The target was a C-type lysozyme inhibitor domain-containing protein from the SAR86 cluster.

Target sequence: MKIKLLTLMVSTPFFINATEIICAGQGNQGELIAIELNYFEAKKEVQIDDMLYPIQIDNKFAIAWSNTADGVDFVNILSKINGSLQVIMNDEEGNQNLRASLQCVEAKKALF

Starting binder sequence: SELAEQIKKARSTLDSGDKRGARLIIIIILSILEAFPIYVSEEDREELKELIEEAFDNPESREKYIEALEEAQ

The two are predicted to dock like this:
């Protein structure tokens, strides 16, 4: 039953394509950081590992989203212009510190 | 616009008592305005200024963010 008509409609998700993006660079302590993310343009979401984050700004210049890890808030700005991903750490008083500055490419274009 | 929607979200978040959440949204807006040439209406700039003054307790942070907003034209 589940495989007939419903399977055809369910097996073709409306937003099936994600842009796979690979980012690499250094954190604020000089450590090497590499991140794989999936950009779901239609859903306005980014996926990092098994976590989905709603995109708060998605325009011709950038996508931006926030997250919290270990009680620390982060703002993430991925430039569509130059491929930079800036990860900004924010404290409760509103002070910003750059956590990481990474360079990103679309995965299918990352063959050197 | 997406910025106008985020400004409204920052206002409603702040008015609900979630200052931390409101500060995050404001920081995203200001970071985008600093990096990219995006038009912001006079009305939205005024509201952003009020949001900064209400959401941030540190006077140095308020001054820094208001200056960044004034330079973002």

All structures and changes in binding were predicted by computation, and none was measured.

The first variant carried the binder mutations Glu2Ala and Arg23Lys. Glu2 had hydrogen-bonded to the backbone of target Asp58 and Asn59, while Arg23 in helix 2 only grazed target Glu92. The variant ranked far worse than the starting design, which remained the parent. It could not be placed reliably on the target. Losing the glutamate's hydrogen bonds was a plausible cause, although the mutations were not separated.

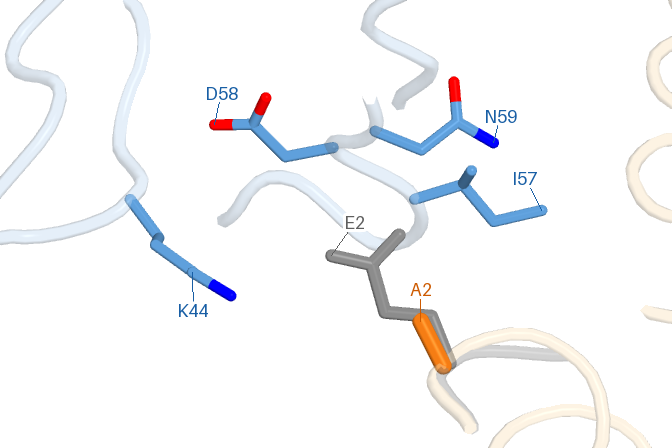
Glu2Ala laid onto the parent's pose near target Asp58 and Asn59, with the old side chain gray, the new one orange and target residues blue. These views use one predicted model apiece and draw its polar contacts as dashes; the discussion ignores those that don't recur across predictions.

Gln6Asp, Ile25Leu and Ala55Asn were introduced together. Gln6 in helix 1 had hydrogen-bonded to the backbone of target Gln56, Ile25 in helix 2 had brushed that residue, and Ala55 in helix 3 had no persistent contact. Predicted affinity was much higher, and this variant became the parent.

In a shifted pose, Asp6 hydrogen-bonded to target Asn59 and touched Ile57, while Leu25 lay against target Gln56 and Ile57. Asn55 stayed out of contact. Binder Lys9 now bonded to the target's Gln56 backbone, and binder Glu2 traded its earlier contacts for a salt bridge to target Lys60 and packing against Phe61. The gain probably reflected this rearranged network, but could not be assigned to one mutation.

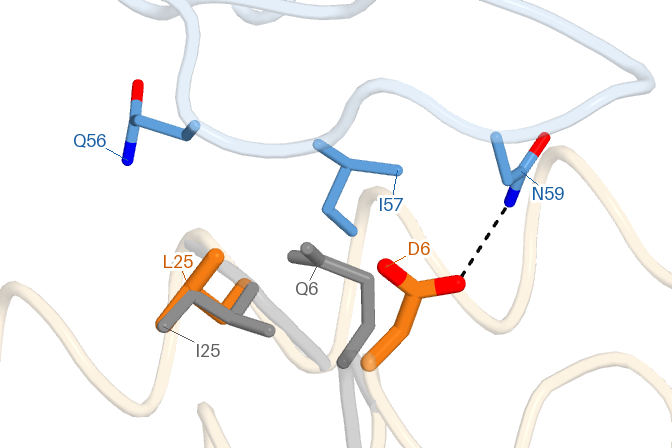
Gln6Asp and Ile25Leu beside target Gln56, Ile57 and Asn59, with the old binder laid onto the new pose.

The next variant paired Leu24Ile with Tyr65Ile. Leu24 in helix 2 had rested on target Asp73, and Tyr65 in helix 4 had contacted target Gln96 and hydrogen-bonded to the Gly94 backbone. The ranking was essentially unchanged, and the parent was kept. Ile24 additionally reached target Ser66, whereas Ile65 lost the hydrogen bond and most of its packing. New contacts elsewhere with target Phe61 and Gln96 may have compensated.

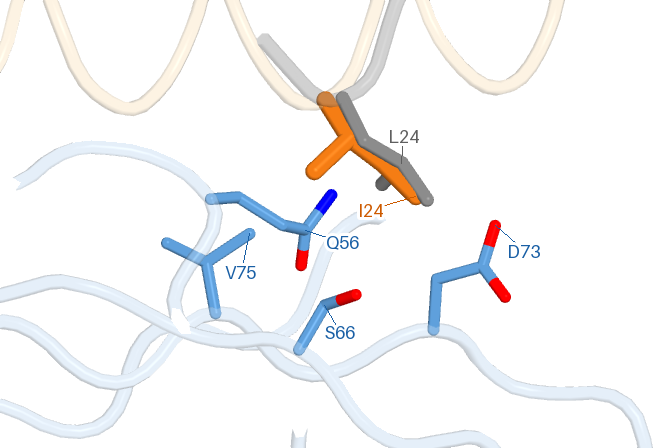
Leu24Ile near target Ser66, Asp73 and Val75.

Ile32Glu and Tyr65Phe altered a helix 2 residue that sat against target Ala62 and the tyrosine bonded to target Gly94. The pair was predicted to weaken binding greatly. Glu32 hydrogen-bonded to target Asn59, Phe65 touched Gly94 without a hydrogen bond, and binder Ile29 left target Ile57. A carboxylate in nonpolar surroundings was probably costly, and the missing hydroxyl may have contributed.

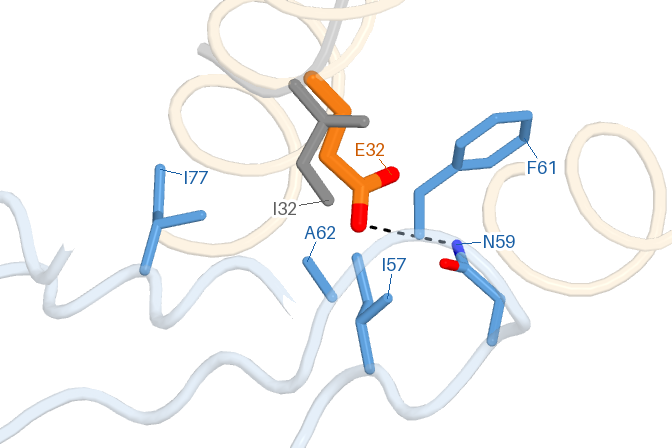
Ile32Glu among target Ile57, Asn59, Phe61 and Ala62.

Asp6Val was combined with Ser31Tyr. Asp6 had engaged target Ile57 and Asn59, while Ser31 in helix 2 lay just within reach of target Ile77, Ile88 and Gln96. This variant underperformed by a wide margin in silico. Tyr31 packed against Ile77 and Ile88, but Val6 kept only the Ile57 contact, and the binder's Glu2 salt bridge and Lys9 hydrogen bond disappeared. The added packing apparently did not make up for the polar contacts lost.

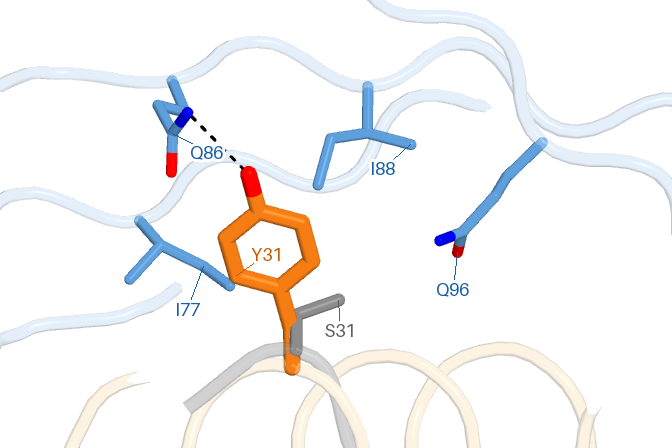
Ser31Tyr beside target Ile77, Ile88 and Gln96.

Another variant carried Glu2Tyr, Leu24Ile and Phe36Leu. On the target, Glu2 had contacted Lys60 and Phe61, Leu24 had met Asp73, and the binder's loop residue Phe36 had covered Phe61 and Ile81. Predicted affinity was lower. Tyr2 and Leu36 kept their partners, and Ile24 moved to target Ser66. Because tyrosine cannot form the salt bridge, the lost charge was one possible explanation.

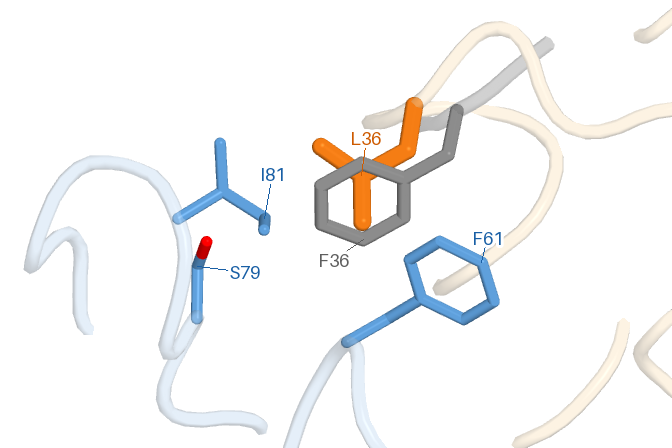
Phe36Leu near target Phe61, Ser79 and Ile81.

Asp6Thr and Lys9Phe replaced the helix 1 residues that hydrogen-bonded to target Asn59 and the Gln56 backbone, respectively. Together they were expected to hurt binding severely. Thr6 took over the bond to Gln56 but made none to Asn59, and Phe9 found no lasting partner. Binder Glu2 also lost target Lys60 and Phe61, again suggesting that these polar contacts depended on one another.

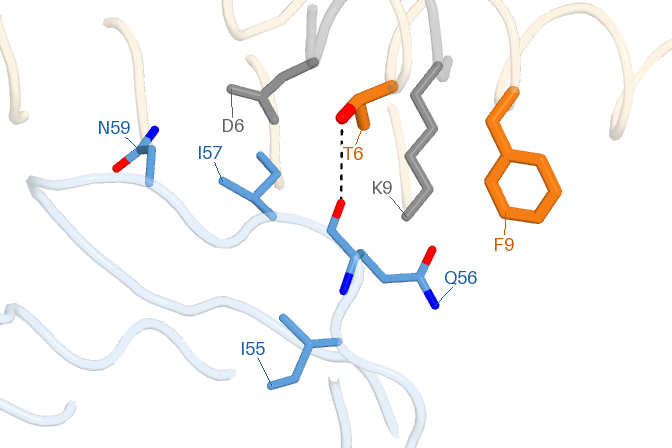
Asp6Thr and Lys9Phe alongside target Gln56, Ile57 and Asn59.

Glu2Gln and Lys64Leu followed. Glu2 had paired with target Lys60, and Lys64 in helix 4 had hydrogen-bonded to target Asn95. The variant ranked far below the parent. Gln2 only skimmed target Asp58 and Asn59, Leu64 made no stable contact, and binder Asp6, Ile29 and Ile32 each lost an interaction. Removing polar anchors at two separate sites may have loosened the whole interface.

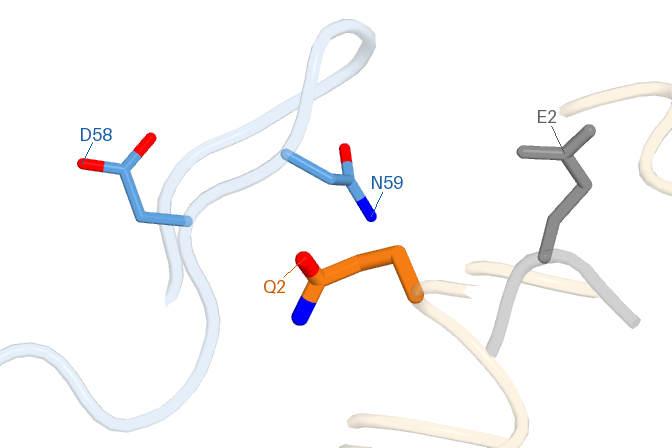
Glu2Gln near target Asp58 and Asn59, with the old binder laid onto the new pose.

Leu25Tyr and Ile28Asp both fell in helix 2. Each original residue had contacted target Gln56 and Ile57, and Ile28 also reached target Ala64 and Val75. Predicted affinity dropped sharply. No dependable pose emerged, so new contacts could not be assigned. Burying aspartate against nonpolar strand residues was a likely penalty, although the bulkier tyrosine could also have interfered.

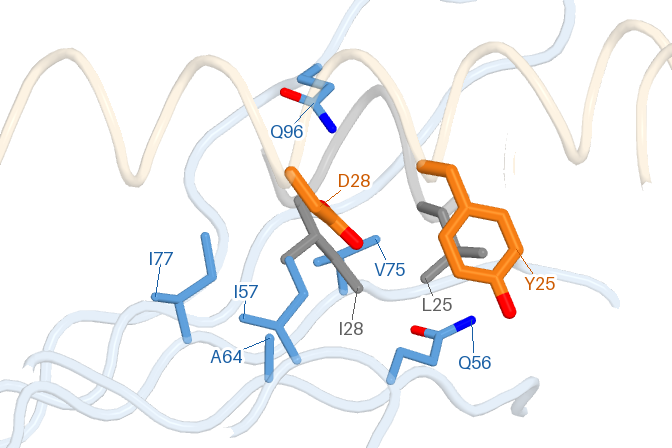
Ile28Asp and Leu25Tyr with target Gln56, Ile57, Ala64 and Val75.

Ile32Ser was tested alone, replacing the side chain that lay against target Ala62. It ranked far worse. Ser32 had no consistent contact, binder Ile29 lost target Ile57, and binder Glu2 exchanged its salt bridge for a bond to the target's Lys60 backbone. Together with the Ile32Glu variant, this suggested that position 32 needed nonpolar bulk to seat helix 2.

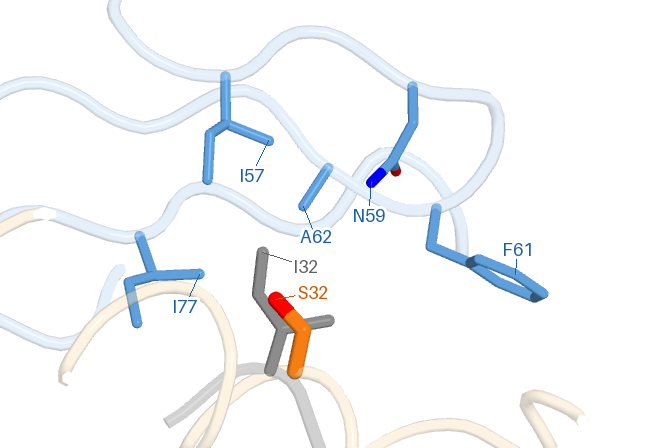
Ile32Ser among target Ile57, Phe61, Ala62 and Ile77.

Leu3Thr, Leu25His and Ser61Arg came next. Leu3 in helix 1 had grazed target Asn59, Leu25 had contacted target Gln56 and Ile57, and Ser61 in helix 4 had hydrogen-bonded to the target backbone from Glu92 to Gly94. The combination was predicted to weaken binding. Arg61 formed a salt bridge with target Asp73, but Thr3 had no partner and His25 lost Ile57. That loss, with those of the binder's Glu2 salt bridge and Asp6 hydrogen bond, may have outweighed the new ion pair.

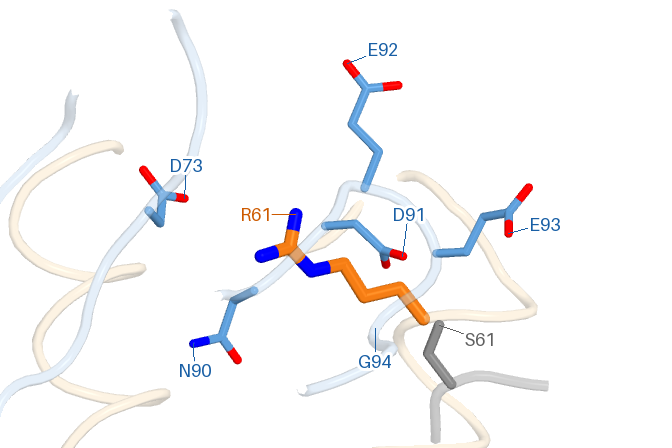
Ser61Arg beside target Asp73, Glu92, Glu93 and Gly94.

Leu25Gln, Ile28Thr and Phe36Leu changed two residues packed around target Ile57 and one lying on target Phe61 and Ile81. In silico, the variant underperformed heavily. Gln25 kept Ile57, Thr28 touched target Ile57, Ala64 and Ile77, and Leu36 retained both partners, while binder Lys9 lost its hydrogen bond. The polar replacements probably suited this hydrophobic surface poorly even though they still reached it.

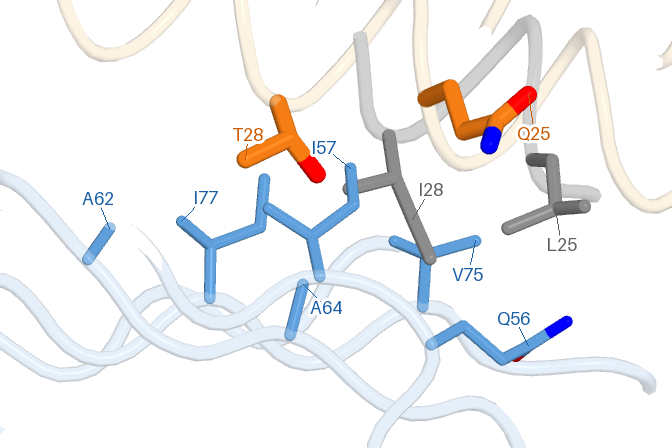
Ile28Thr and Leu25Gln near target Ile57, Ala64, Val75 and Ile77.

The single mutation Leu3Arg replaced a residue in marginal contact with target Asn59. Predicted affinity was lower. Arg3 only brushed target Phe61, while neighbouring binder Glu2 lost that residue and its salt bridge, bonding instead to the target's Lys60 backbone. An adjacent positive charge may have disturbed the glutamate's pairing.

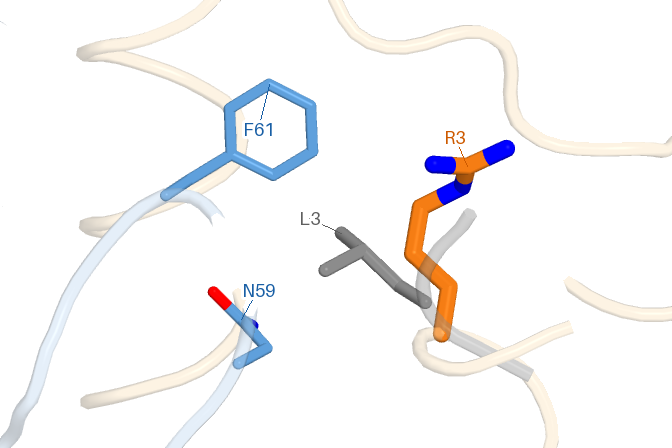
Leu3Arg near target Asn59 and Phe61.

Phe36Asn, also made alone, replaced the ring that lay on target Phe61 and Ile81. The variant ranked better and became the parent. Asn36 kept only Phe61, but binder Leu24 gained target Val75 and binder Ile32 gained Phe61. A smaller, polar loop residue may have let helix 2 settle more closely. Leucine had been tried here only alongside other mutations, so its own effect remained unknown.

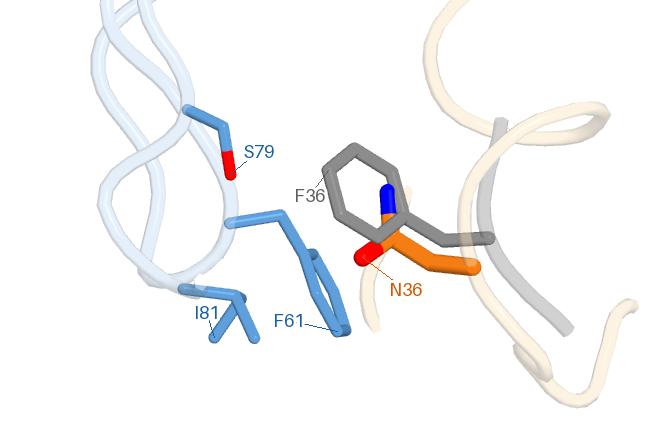
Phe36Asn beside target Phe61, Ser79 and Ile81.

Leu3Gly and Ser61Leu were made in this new parent, where Leu3 lightly touched target Asn59 and Ser61 had only glancing contact with target Gly94 and Asn95. The pair was predicted to strengthen binding and was carried forward. Gly3 had no regular partner, whereas Leu61 packed along target Glu93, Gly94 and Asn95. Binder Glu2 and Arg23 gained hydrogen bonds to the backbone of target Lys60 and Glu92, respectively. Better coverage of the loop, a more flexible N-terminus or both could have been responsible.

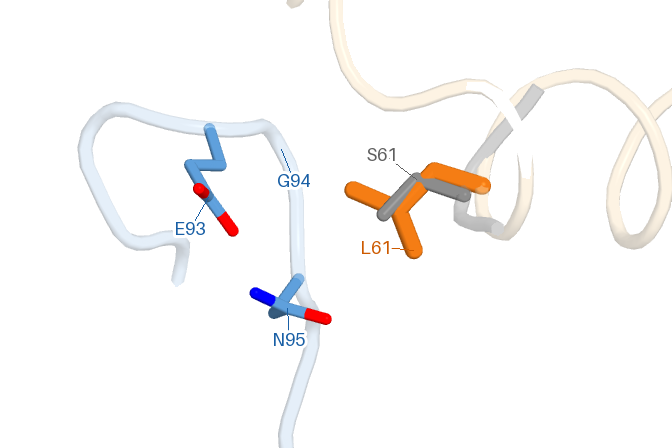
Ser61Leu alongside target Glu93, Gly94 and Asn95.

Tyr39Phe and Leu61Phe changed a loop residue resting on target Phe61 and the leucine covering target Glu93 to Asn95. This variant underperformed the parent in silico. Phe39 added target Asn59, and the new ring at binder position 61 kept the leucine's partners, but binder Phe56 and Asn58 lost contacts with target Gly94 and Glu93, respectively. The ring may have crowded these neighbours, though an effect of Tyr39Phe could not be excluded.

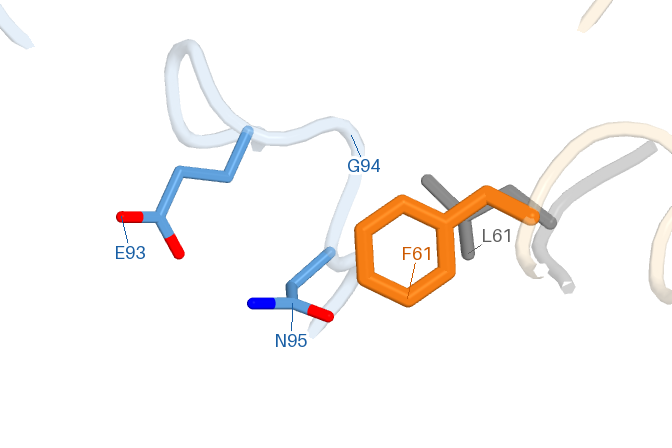
Leu61Phe alongside target Glu93, Gly94 and Asn95.

Leu24Ile was then examined by itself, at a position that now contacted target Asp73, Val75 and Asn90. Predicted affinity was about the same, and the parent was retained. Ile24 kept only Asp73, which suggested that the other contacts contributed little.

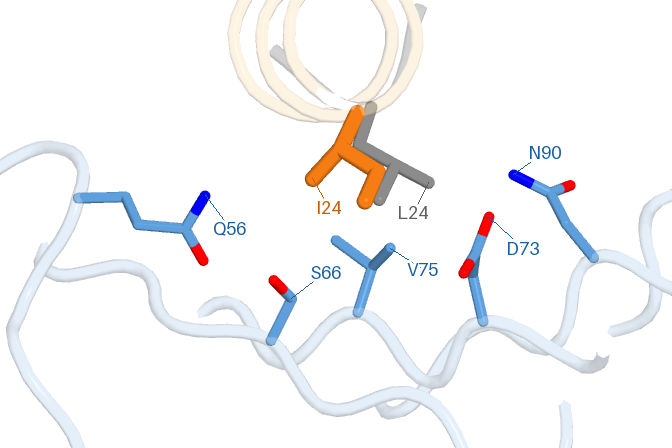
Leu24Ile near target Asp73, Val75 and Asn90.

Ser12Lys in helix 1, Val40Leu in a loop and Ala68Val in helix 4 all replaced residues without sustained target contact. The variant ranked level with the parent and was not adopted. None of the new side chains engaged the target either, which probably explained the neutral result.

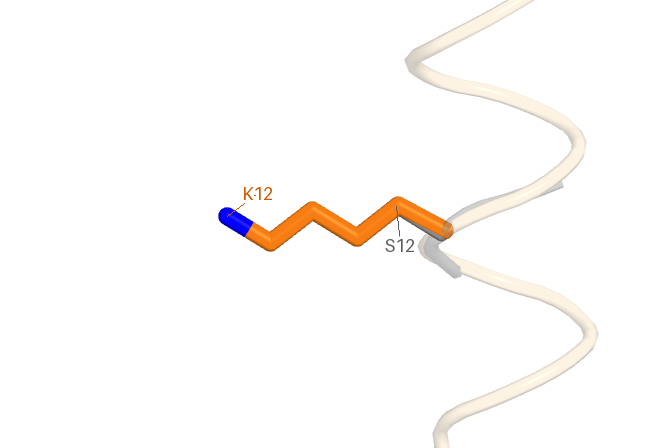
Ser12Lys, with no target residue close enough to be drawn.

Glu2Arg was paired with Phe56Asp. Glu2 had lain along target Asn59 to Phe61 and bonded to the Lys60 backbone, while loop residue Phe56 rested on target Gly94. The mutations were expected to hurt binding greatly, and no reliable pose was obtained. Charge repulsion was plausible at both sites, since arginine would lie near target Lys60 and aspartate near target Glu92 and Glu93.

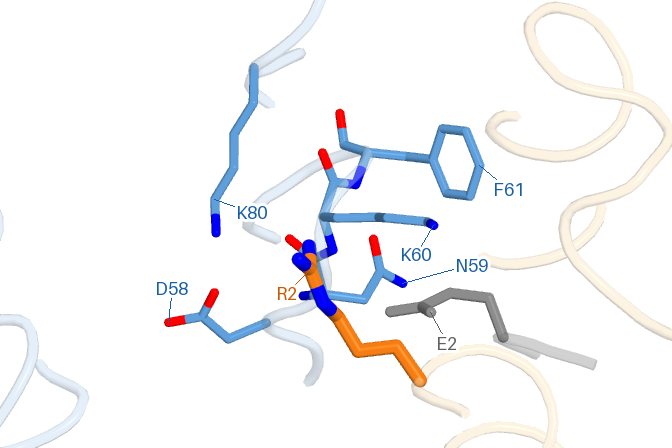
Glu2Arg laid onto the parent's pose near target Asn59, Lys60 and Phe61.

The best design overall carried Leu3Gly, Gln6Asp, Ile25Leu, Phe36Asn, Ala55Asn and Ser61Leu. It ranked far better than the starting design, and its interface was predicted with confidence.

Final binder sequence: SEGAEDIKKARSTLDSGDKRGARLLIIIILSILEANPIYVSEEDREELKELIEENFDNPELREKYIEALEEAQ

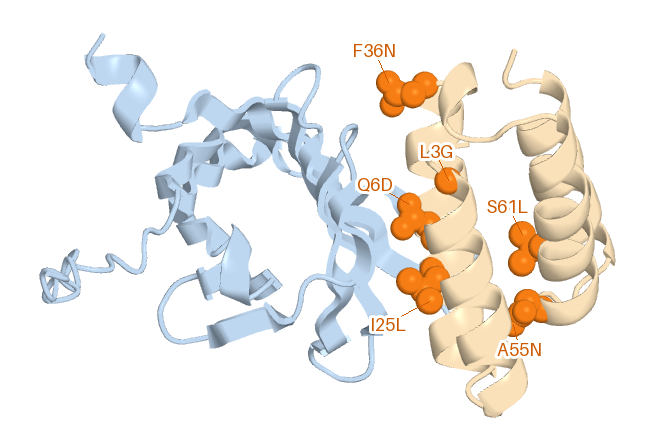
The final complex, with the target pale blue, the binder pale orange and side chains that differ from the start shown as orange spheres.

Overall, the predictions favored a nonpolar face on helix 2, with binder Leu25, Ile28, Ile29 and Ile32 covering target Ile57, Phe61, Ala62, Ala64, Val75 and Ile77. Every variant with a polar or charged residue at position 25, 28 or 32 ranked lower, although only position 32 was tested alone. Beside this patch, they favored Glu2, Asp6 and Lys9 on the binder, hydrogen-bonding to target Lys60, Asn59 and Gln56, respectively. Binder Arg20, which was never varied, supplied a salt bridge to target Asp73.

Against the target loop from Glu92 to Asn95, the preferred design placed leucine at binder position 61, supported by binder Arg23, Phe56, Asn58 and Tyr65. Asparagine was favored over phenylalanine at position 36, and position 24 accepted either leucine or isoleucine. The predictions argued against arginine at position 3 and, less directly because those mutations came in combinations, against replacing Glu2 or Asp6, placing an acid at position 56, or enlarging position 61 to phenylalanine or arginine.